User: How can a binder grip a site made mostly of β-strands, where hydrophobic side chains lie among backbone groups that need hydrogen-bond partners? The target is the guanine nucleotide exchange domain of an EF1B beta/delta translation elongation factor, and the binder is a nanobody.

Target: MFGSDDEDDDEAARVREERLAEYRKKKEAKPKVVAKSVVTLDVKPWDDETDMAALEKEVRGIEKDGLVWGASKLVTVGFGIKKLQINLVVEDDKISLDELQEQIQEFEDYVQSTDVAAMQKL

Starting nanobody: EVQLLESGGGEVQPGGSLRLSCAASGFTQPIDFSSWYRQAPGKQREWVSVISSGGGTAYAESVKGRFTISRDNAKNTLYLQMSSLRAEDTAVYYCTSITFDGGDDVRAKFYWGQGTLVTVKP

The predicted pose of the binder on its target:
Amino acid sequence: MFGSDDEDDDEAARVREERLAEYRKKKEAKPKVVAKSVVTLDVKPWDDETDMAALEKEVRGIEKDGLVWGASKLVTVGFGIKKLQINLVVEDDKISLDELQEQIQEFEDYVQSTDVAAMQKL
Amino acid sequence: EVQLLESGGGEVQPGGSLRLSCAASGFTQPIDFSSWYRQAPGKQREWVSVISSGGGTAYAESVKGRFTISRDNAKNTLYLQMSSLRAEDTAVYYCTSITFDGGDDVRAKFYWGQGTLVTVKP
Repeated sequence: MFGSDDEDDDEAARVREERLAEYRKKKEAKPKVVAKSVVTLDVKPWDDETDMAALEKEVRGIEKDGLVWGASKLVTVGFGIKKLQINLVVEDDKISLDELQEQIQEFEDYVQSTDVAAMQKL
Repeated sequence: EVQLLESGGGEVQPGGSLRLSCAASGFTQPIDFSSWYRQAPGKQREWVSVISSGGGTAYAESVKGRFTISRDNAKNTLYLQMSSLRAEDTAVYYCTSITFDGGDDVRAKFYWGQGTLVTVKP
């Protein structure tokens, strides 16, 4: 089945790959448009006894290229529990919010869950 | 009424320096982030720099090492110190501010100035 006919198929594949490489090269030469977003995260503790100042310190301790932390506020969610509501500016192509949320959730002693409360393009 | 008023634009030779200012007034909530954007004729608006209320900063790659964003909280004024200016820095520069409402009604509010023109002439 894969005999001498493969040479013509190989040439067509090489031409397609060469054209794709040329396209990528032209795309790389163009200035990039860098998109930014402002994001509000809700970070919920396990209970009303969680040290929210320590929780916030851990969250703000995450440092990433393309991330700038903003203001925060403790917001009552019921039964004496308060969530951390914190703003950040992210560079969309450097920061994955899903990965950031997973990293925050690794503070298992403090953090029960996280949610994106708001997201707006800059 | 909330106002952002840019100033400091003008004509400058390549390699020159300018300092842009943005006076903020009428805000009833603390400013969370302040930013500079620019738009050259026939091009899309691009983000230049951001500073958070806590002093964190980020810059577009095209201006890193040449531009410095800062705030004077006592004067409620945002600055952009531009150095080593190039022809491609020619644009209308816009000041922006983002306030953080927080609580149950989470909304980021965006405010924009009218812009100040920077022209870098050979």

Expert: It has to cover the greasy surface while satisfying the polar groups it buries. All structures and outcomes here are computed, and none has been checked by experiment. Numbering is sequential along each chain and follows no antibody scheme.

Initially, binder Phe33 lies against target Val68 to Gly70 and Asn87 to Val89. Binder Asp32 and Ser52 hydrogen-bond to the target backbone, while CDR3 reaches target Val38, Thr40 and the C-terminal stretch.

User: What happens with Ser52 to Arg in the binder's CDR2?

Expert: Predicted affinity falls sharply. Serine hydrogen-bonds to the backbone of target Trp69, whereas the mutant has no reliable placement. Arginine may be too large to sit so near the strand, and serine stays.

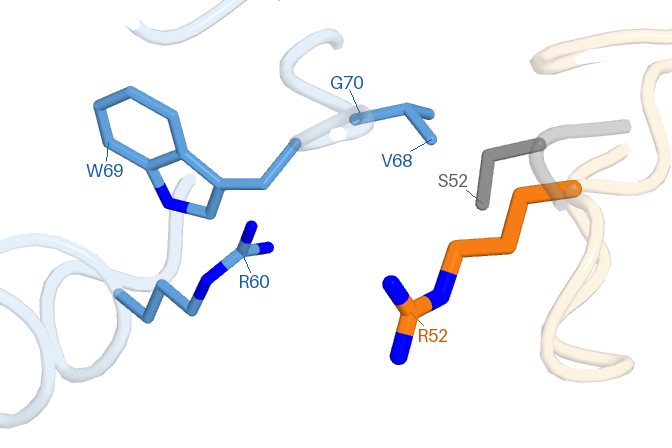
Ser52 to Arg near target Arg60 and Trp69, with the old side chain gray, the new one orange and target residues blue. In every panel, a dashed line is a polar contact in that particular model; the text counts only contacts that most of the models share.

User: And Gly54 to Arg?

Expert: This is predicted to improve binding, making it the best design so far. Glycine has no consistent contact, while arginine rests against target Arg60. Both are positive, but arginines can stack, so the added packing may outweigh the repulsion.

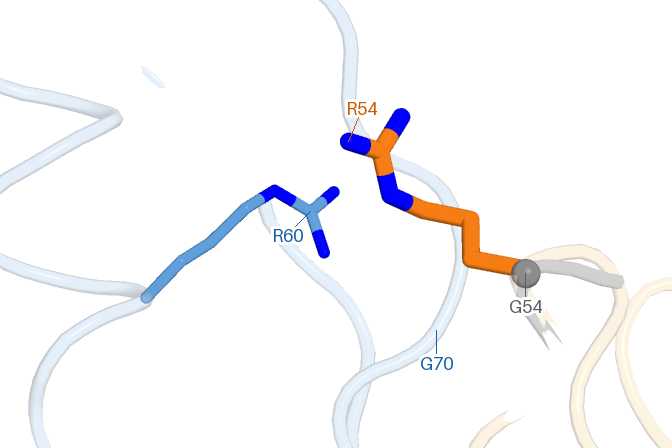
Gly54 to Arg, with target Arg60 and Gly70.

User: On that design, what about Asp32 to Met, Ser52 to Leu, Ser53 to Leu and Phe100 to Thr together?

Expert: Predicted affinity is far lower, and the set is dropped. No convincing complex emerges. Methionine and leucine cannot reproduce the side-chain hydrogen bonds from binder Asp32 and Ser52 to target Ala71, Asn87 and Trp69. That is a plausible cost, although no single substitution can be blamed.

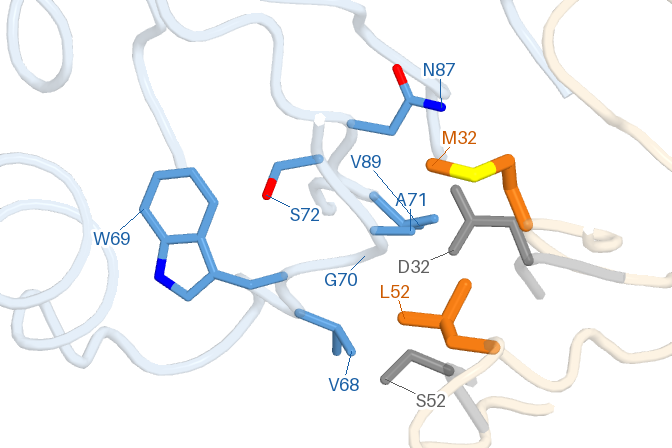
Asp32 to Met and Ser52 to Leu, with target Trp69, Ala71 and Asn87.

User: What about Asp32 to Glu, Phe100 to Ile, Val106 to Ile and Arg107 to Leu?

Expert: Predicted affinity is about the same, so none is kept. Glu32 preserves the hydrogen bonds to target Ala71 and Asn87. Ile100 loses target Val38, Ile106 adds target Gln85 and Ala117, and Leu107 gives up a faint contact with target Gln120. Gains and losses may cancel.

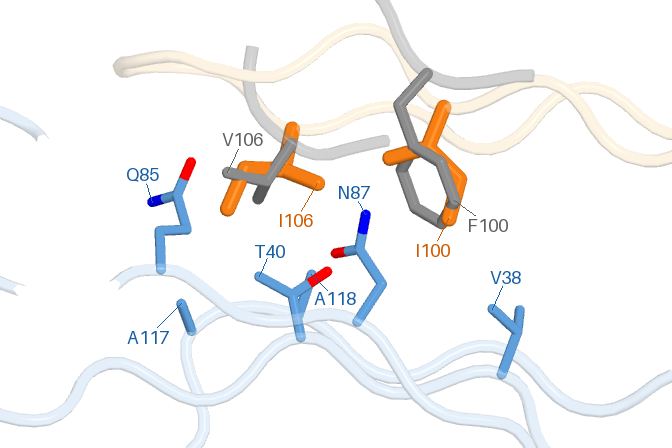
Val106 to Ile and Phe100 to Ile, with target Val38, Thr40, Asn87 and Ala118.

User: How does Ser53 to Thr fare?

Expert: It is expected to reduce affinity greatly, so serine remains. Either residue only grazes target Ala71, and the contacts do not explain the loss.

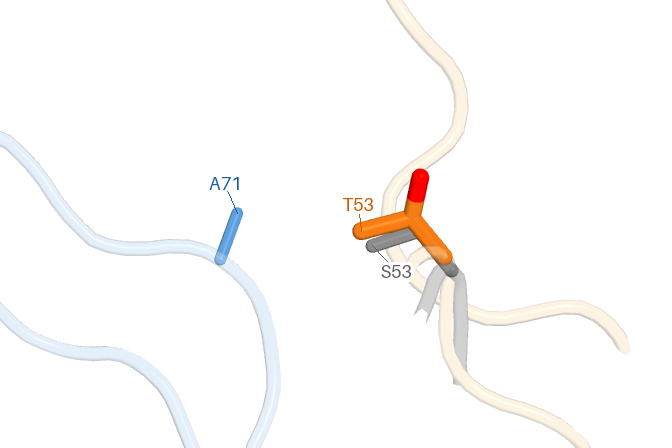
Ser53 to Thr beside target Ala71.

User: And Ile98 to Asn, in CDR3?

Expert: Predicted affinity falls, and isoleucine is retained. It leans on target Leu122, whereas asparagine finds no lasting partner. Neighbouring contacts also shift, but losing that hydrophobic pairing is a likely cause.

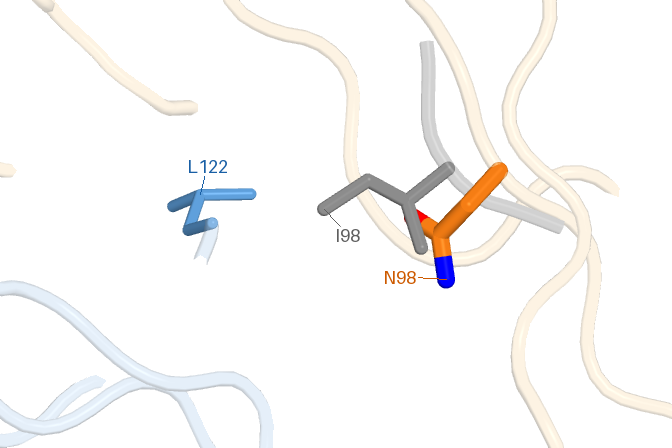
Ile98 to Asn beside target Leu122.

User: What does Phe33 to Leu do in CDR1?

Expert: It is predicted to impair binding severely and is discarded. Leucine still reaches target Val38 and Val89 but loses the ring's contacts with target Trp69, Gly70, Asn87 and Leu88. Hydrophobicity alone seems insufficient, perhaps because spanning these strands takes a broad, flat side chain.

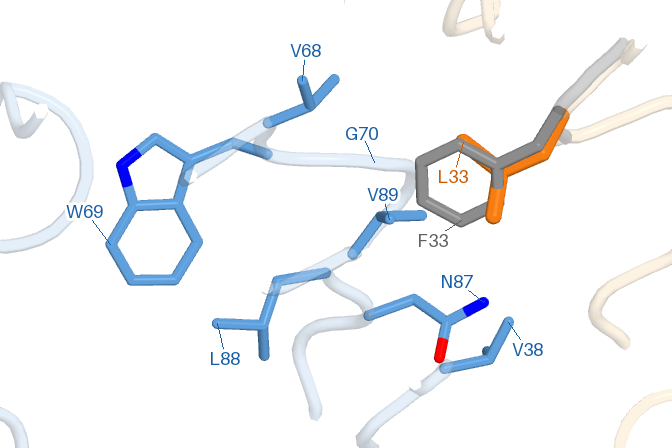
Phe33 to Leu among target Val38, Trp69, Asn87 and Val89.

User: What about Ser52 to Thr?

Expert: Predicted affinity is much lower, so serine stays. Threonine has a hydroxyl that could in principle bond to the backbone of target Trp69, yet the mutant cannot be placed with confidence. Together with the arginine result, this suggests there is no room for even an extra methyl group.

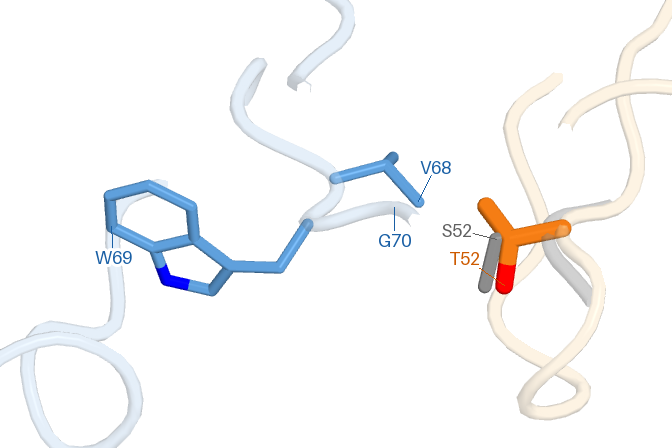
Ser52 to Thr, with target Val68, Trp69 and Gly70.

User: And Gly102 to Tyr, in CDR3?

Expert: Predicted affinity rises, and this mutant becomes the best design so far. Glycine merely brushes target Lys73. Tyrosine lies along target Ser72, Lys73 and Gln85 and hydrogen-bonds to target Asn87, while the backbone of binder Gly103 gains a bond to target Gln85. A ring with a polar tip appears well suited to this polar strand surface.

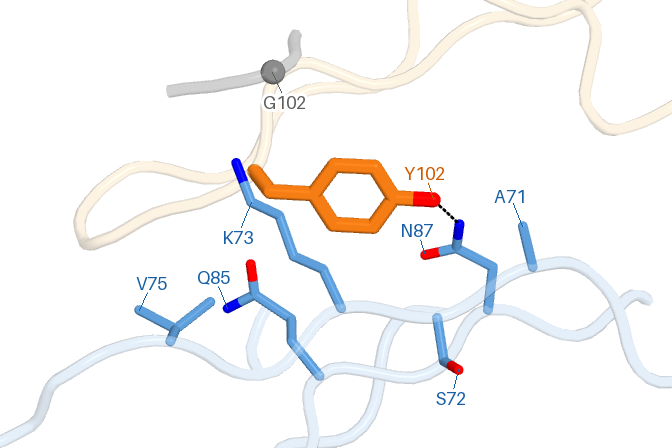
Gly102 to Tyr near target Ser72, Lys73, Gln85 and Asn87, with the old binder laid onto the new pose.

User: With Tyr102 in place, what does Phe100 to Leu do?

Expert: It is predicted to diminish binding and is not adopted. Both side chains touch target Val38 and Asn87. Binder Val106 trades target Gln85 and Ala117 for Ala118, but the contacts offer no clear explanation.

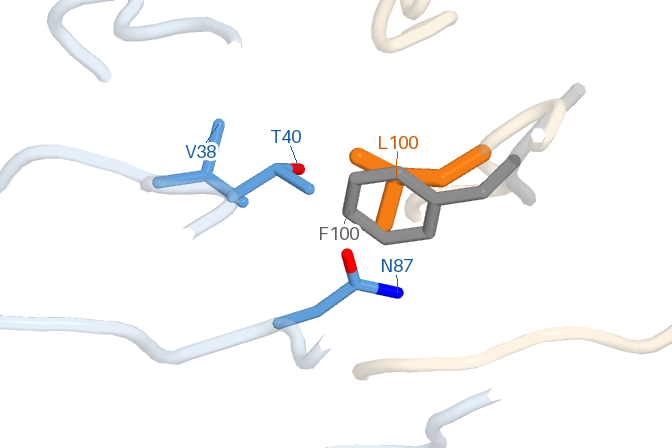
Phe100 to Leu, with target Val38, Thr40 and Asn87.

User: How about Ala58 to Gln?

Expert: Predicted affinity holds level, so the design is unchanged. Alanine scarcely reaches target Val68, while glutamine settles against target Gly66 and Val68 and hydrogen-bonds to target Lys36. The cost of ordering and desolvating a flexible polar side chain may offset those contacts.

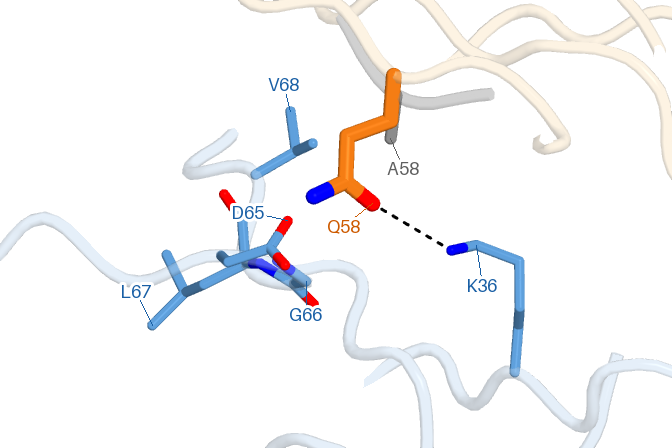
Ala58 to Gln, with target Lys36, Gly66 and Val68.

User: And Phe33 to Arg?

Expert: Predicted affinity falls steeply, and phenylalanine stays. The mutant has no dependable bound arrangement. The ring's patch around target Val38 and Val89 is probably a poor place to bury a charge.

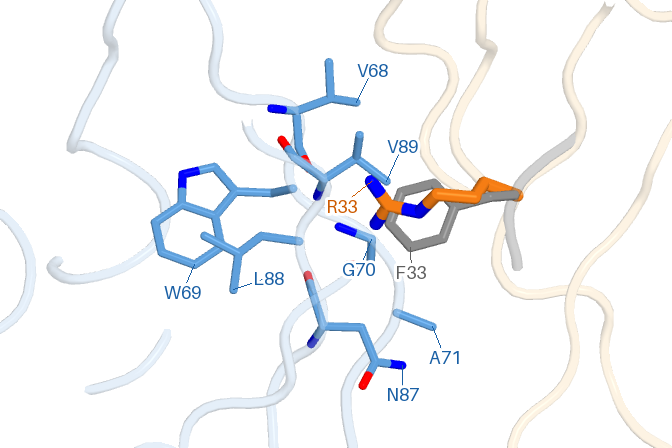
Phe33 to Arg, laid onto the earlier design's pose, near target Trp69, Asn87 and Val89.

User: What comes of Ala108 to Tyr?

Expert: Expected affinity is essentially unchanged, and alanine is kept. It only skims target Val38 and Gln120, whereas tyrosine presses against both, adds target Ala118 and Met119, and hydrogen-bonds to target Thr40 and Ala118. Elsewhere, binder Arg54 gains a salt bridge to target Glu56, and binder Val106 loses target Gln85 and Ala117. Why the richer contacts bring no net gain is unclear.

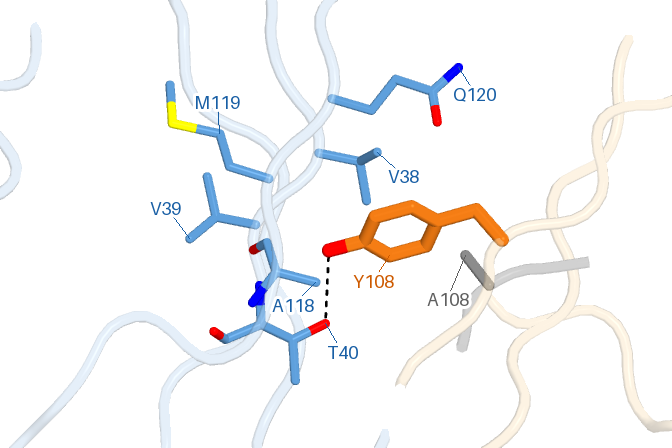
Ala108 to Tyr, with target Val38, Thr40, Ala118 and Gln120.

User: And Phe33 to Asn?

Expert: This is expected to reduce affinity drastically and is set aside. No trustworthy pose is found. A small polar amide presumably cannot replace the ring's broad cover over target Trp69, Gly70 and Val89.

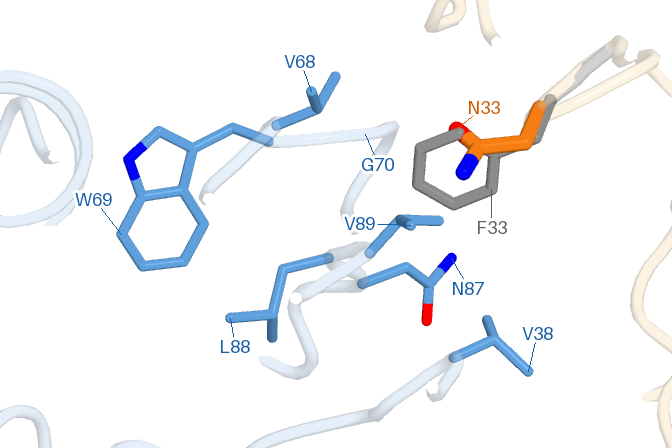
Phe33 to Asn, laid onto the earlier design's pose, near target Val38, Trp69 and Val89.

User: What about combining Ala58 to Gln, Phe100 to Val, Lys109 to Gln and Phe110 to Glu?

Expert: Together they are predicted to boost binding, and all are carried forward. Gln58 meets target Gly66 and Val68, while Val100 keeps target Asn87 but loses Val38. Binder position 109 has no stable contact either way. Glu110 gives up phenylalanine's packing against target Val38, Gln120 and Leu122, only grazing the latter two.

Elsewhere, binder Trp47, Ile98 and Tyr102 gain packing against target Val34, Leu122 and Asn87, respectively, so the nanobody may seat differently. Gln58 alone is neutral, and no individual substitution can take the credit.

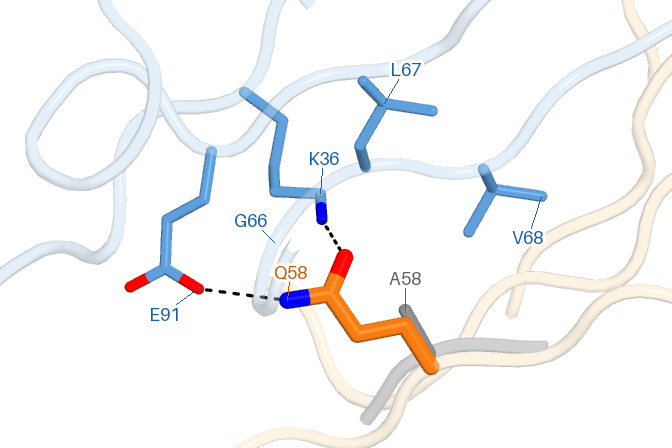
Ala58 to Gln, with target Lys36, Gly66, Val68 and Glu91.

User: Which design is best overall?

Expert: The one carrying Arg54, Gln58, Val100, Tyr102, Gln109 and Glu110. Its predicted affinity is far higher than the starting nanobody's, and its interface is modelled with confidence.

Final nanobody: EVQLLESGGGEVQPGGSLRLSCAASGFTQPIDFSSWYRQAPGKQREWVSVISSRGGTQYAESVKGRFTISRDNAKNTLYLQMSSLRAEDTAVYYCTSITVDYGDDVRAQEYWGQGTLVTVKP

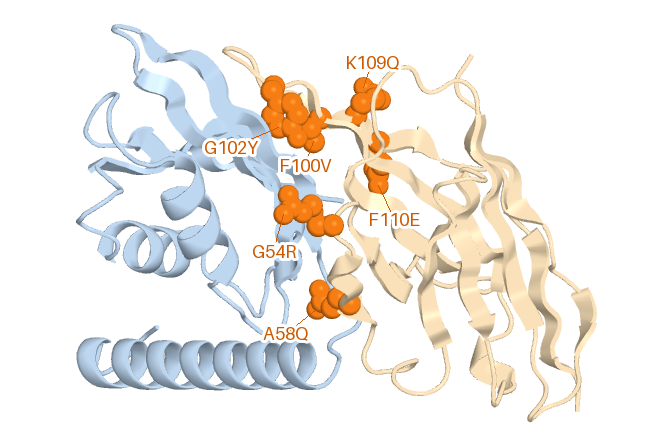
The final complex, with the target pale blue, the binder pale orange and side chains that differ from the start as orange spheres.

User: So what does this target want from a binder?

Expert: The predictions favor an aromatic anchor flanked by hydrogen bonds to the target backbone. Binder Phe33 covers the strands around target Gly70 and Val89, small Ser52 bonds to target Trp69, and Asp32 bonds to target Ala71 and Asn87, a role glutamate also fills in one combined mutant.

Around that core, they favor binder Arg54 against target Arg60, hydrophobic Ile98 against target Leu122, and Tyr102 reaching target Asn87. Binder position 100 seems to depend on context, since leucine alone is unfavorable but valine appears in the best combination.

They argue against leucine, arginine or asparagine at binder position 33, enlarging Ser52 or Ser53, and a polar amide in place of Ile98. Extra contacts from binder positions 58 or 108 do not by themselves raise predicted affinity.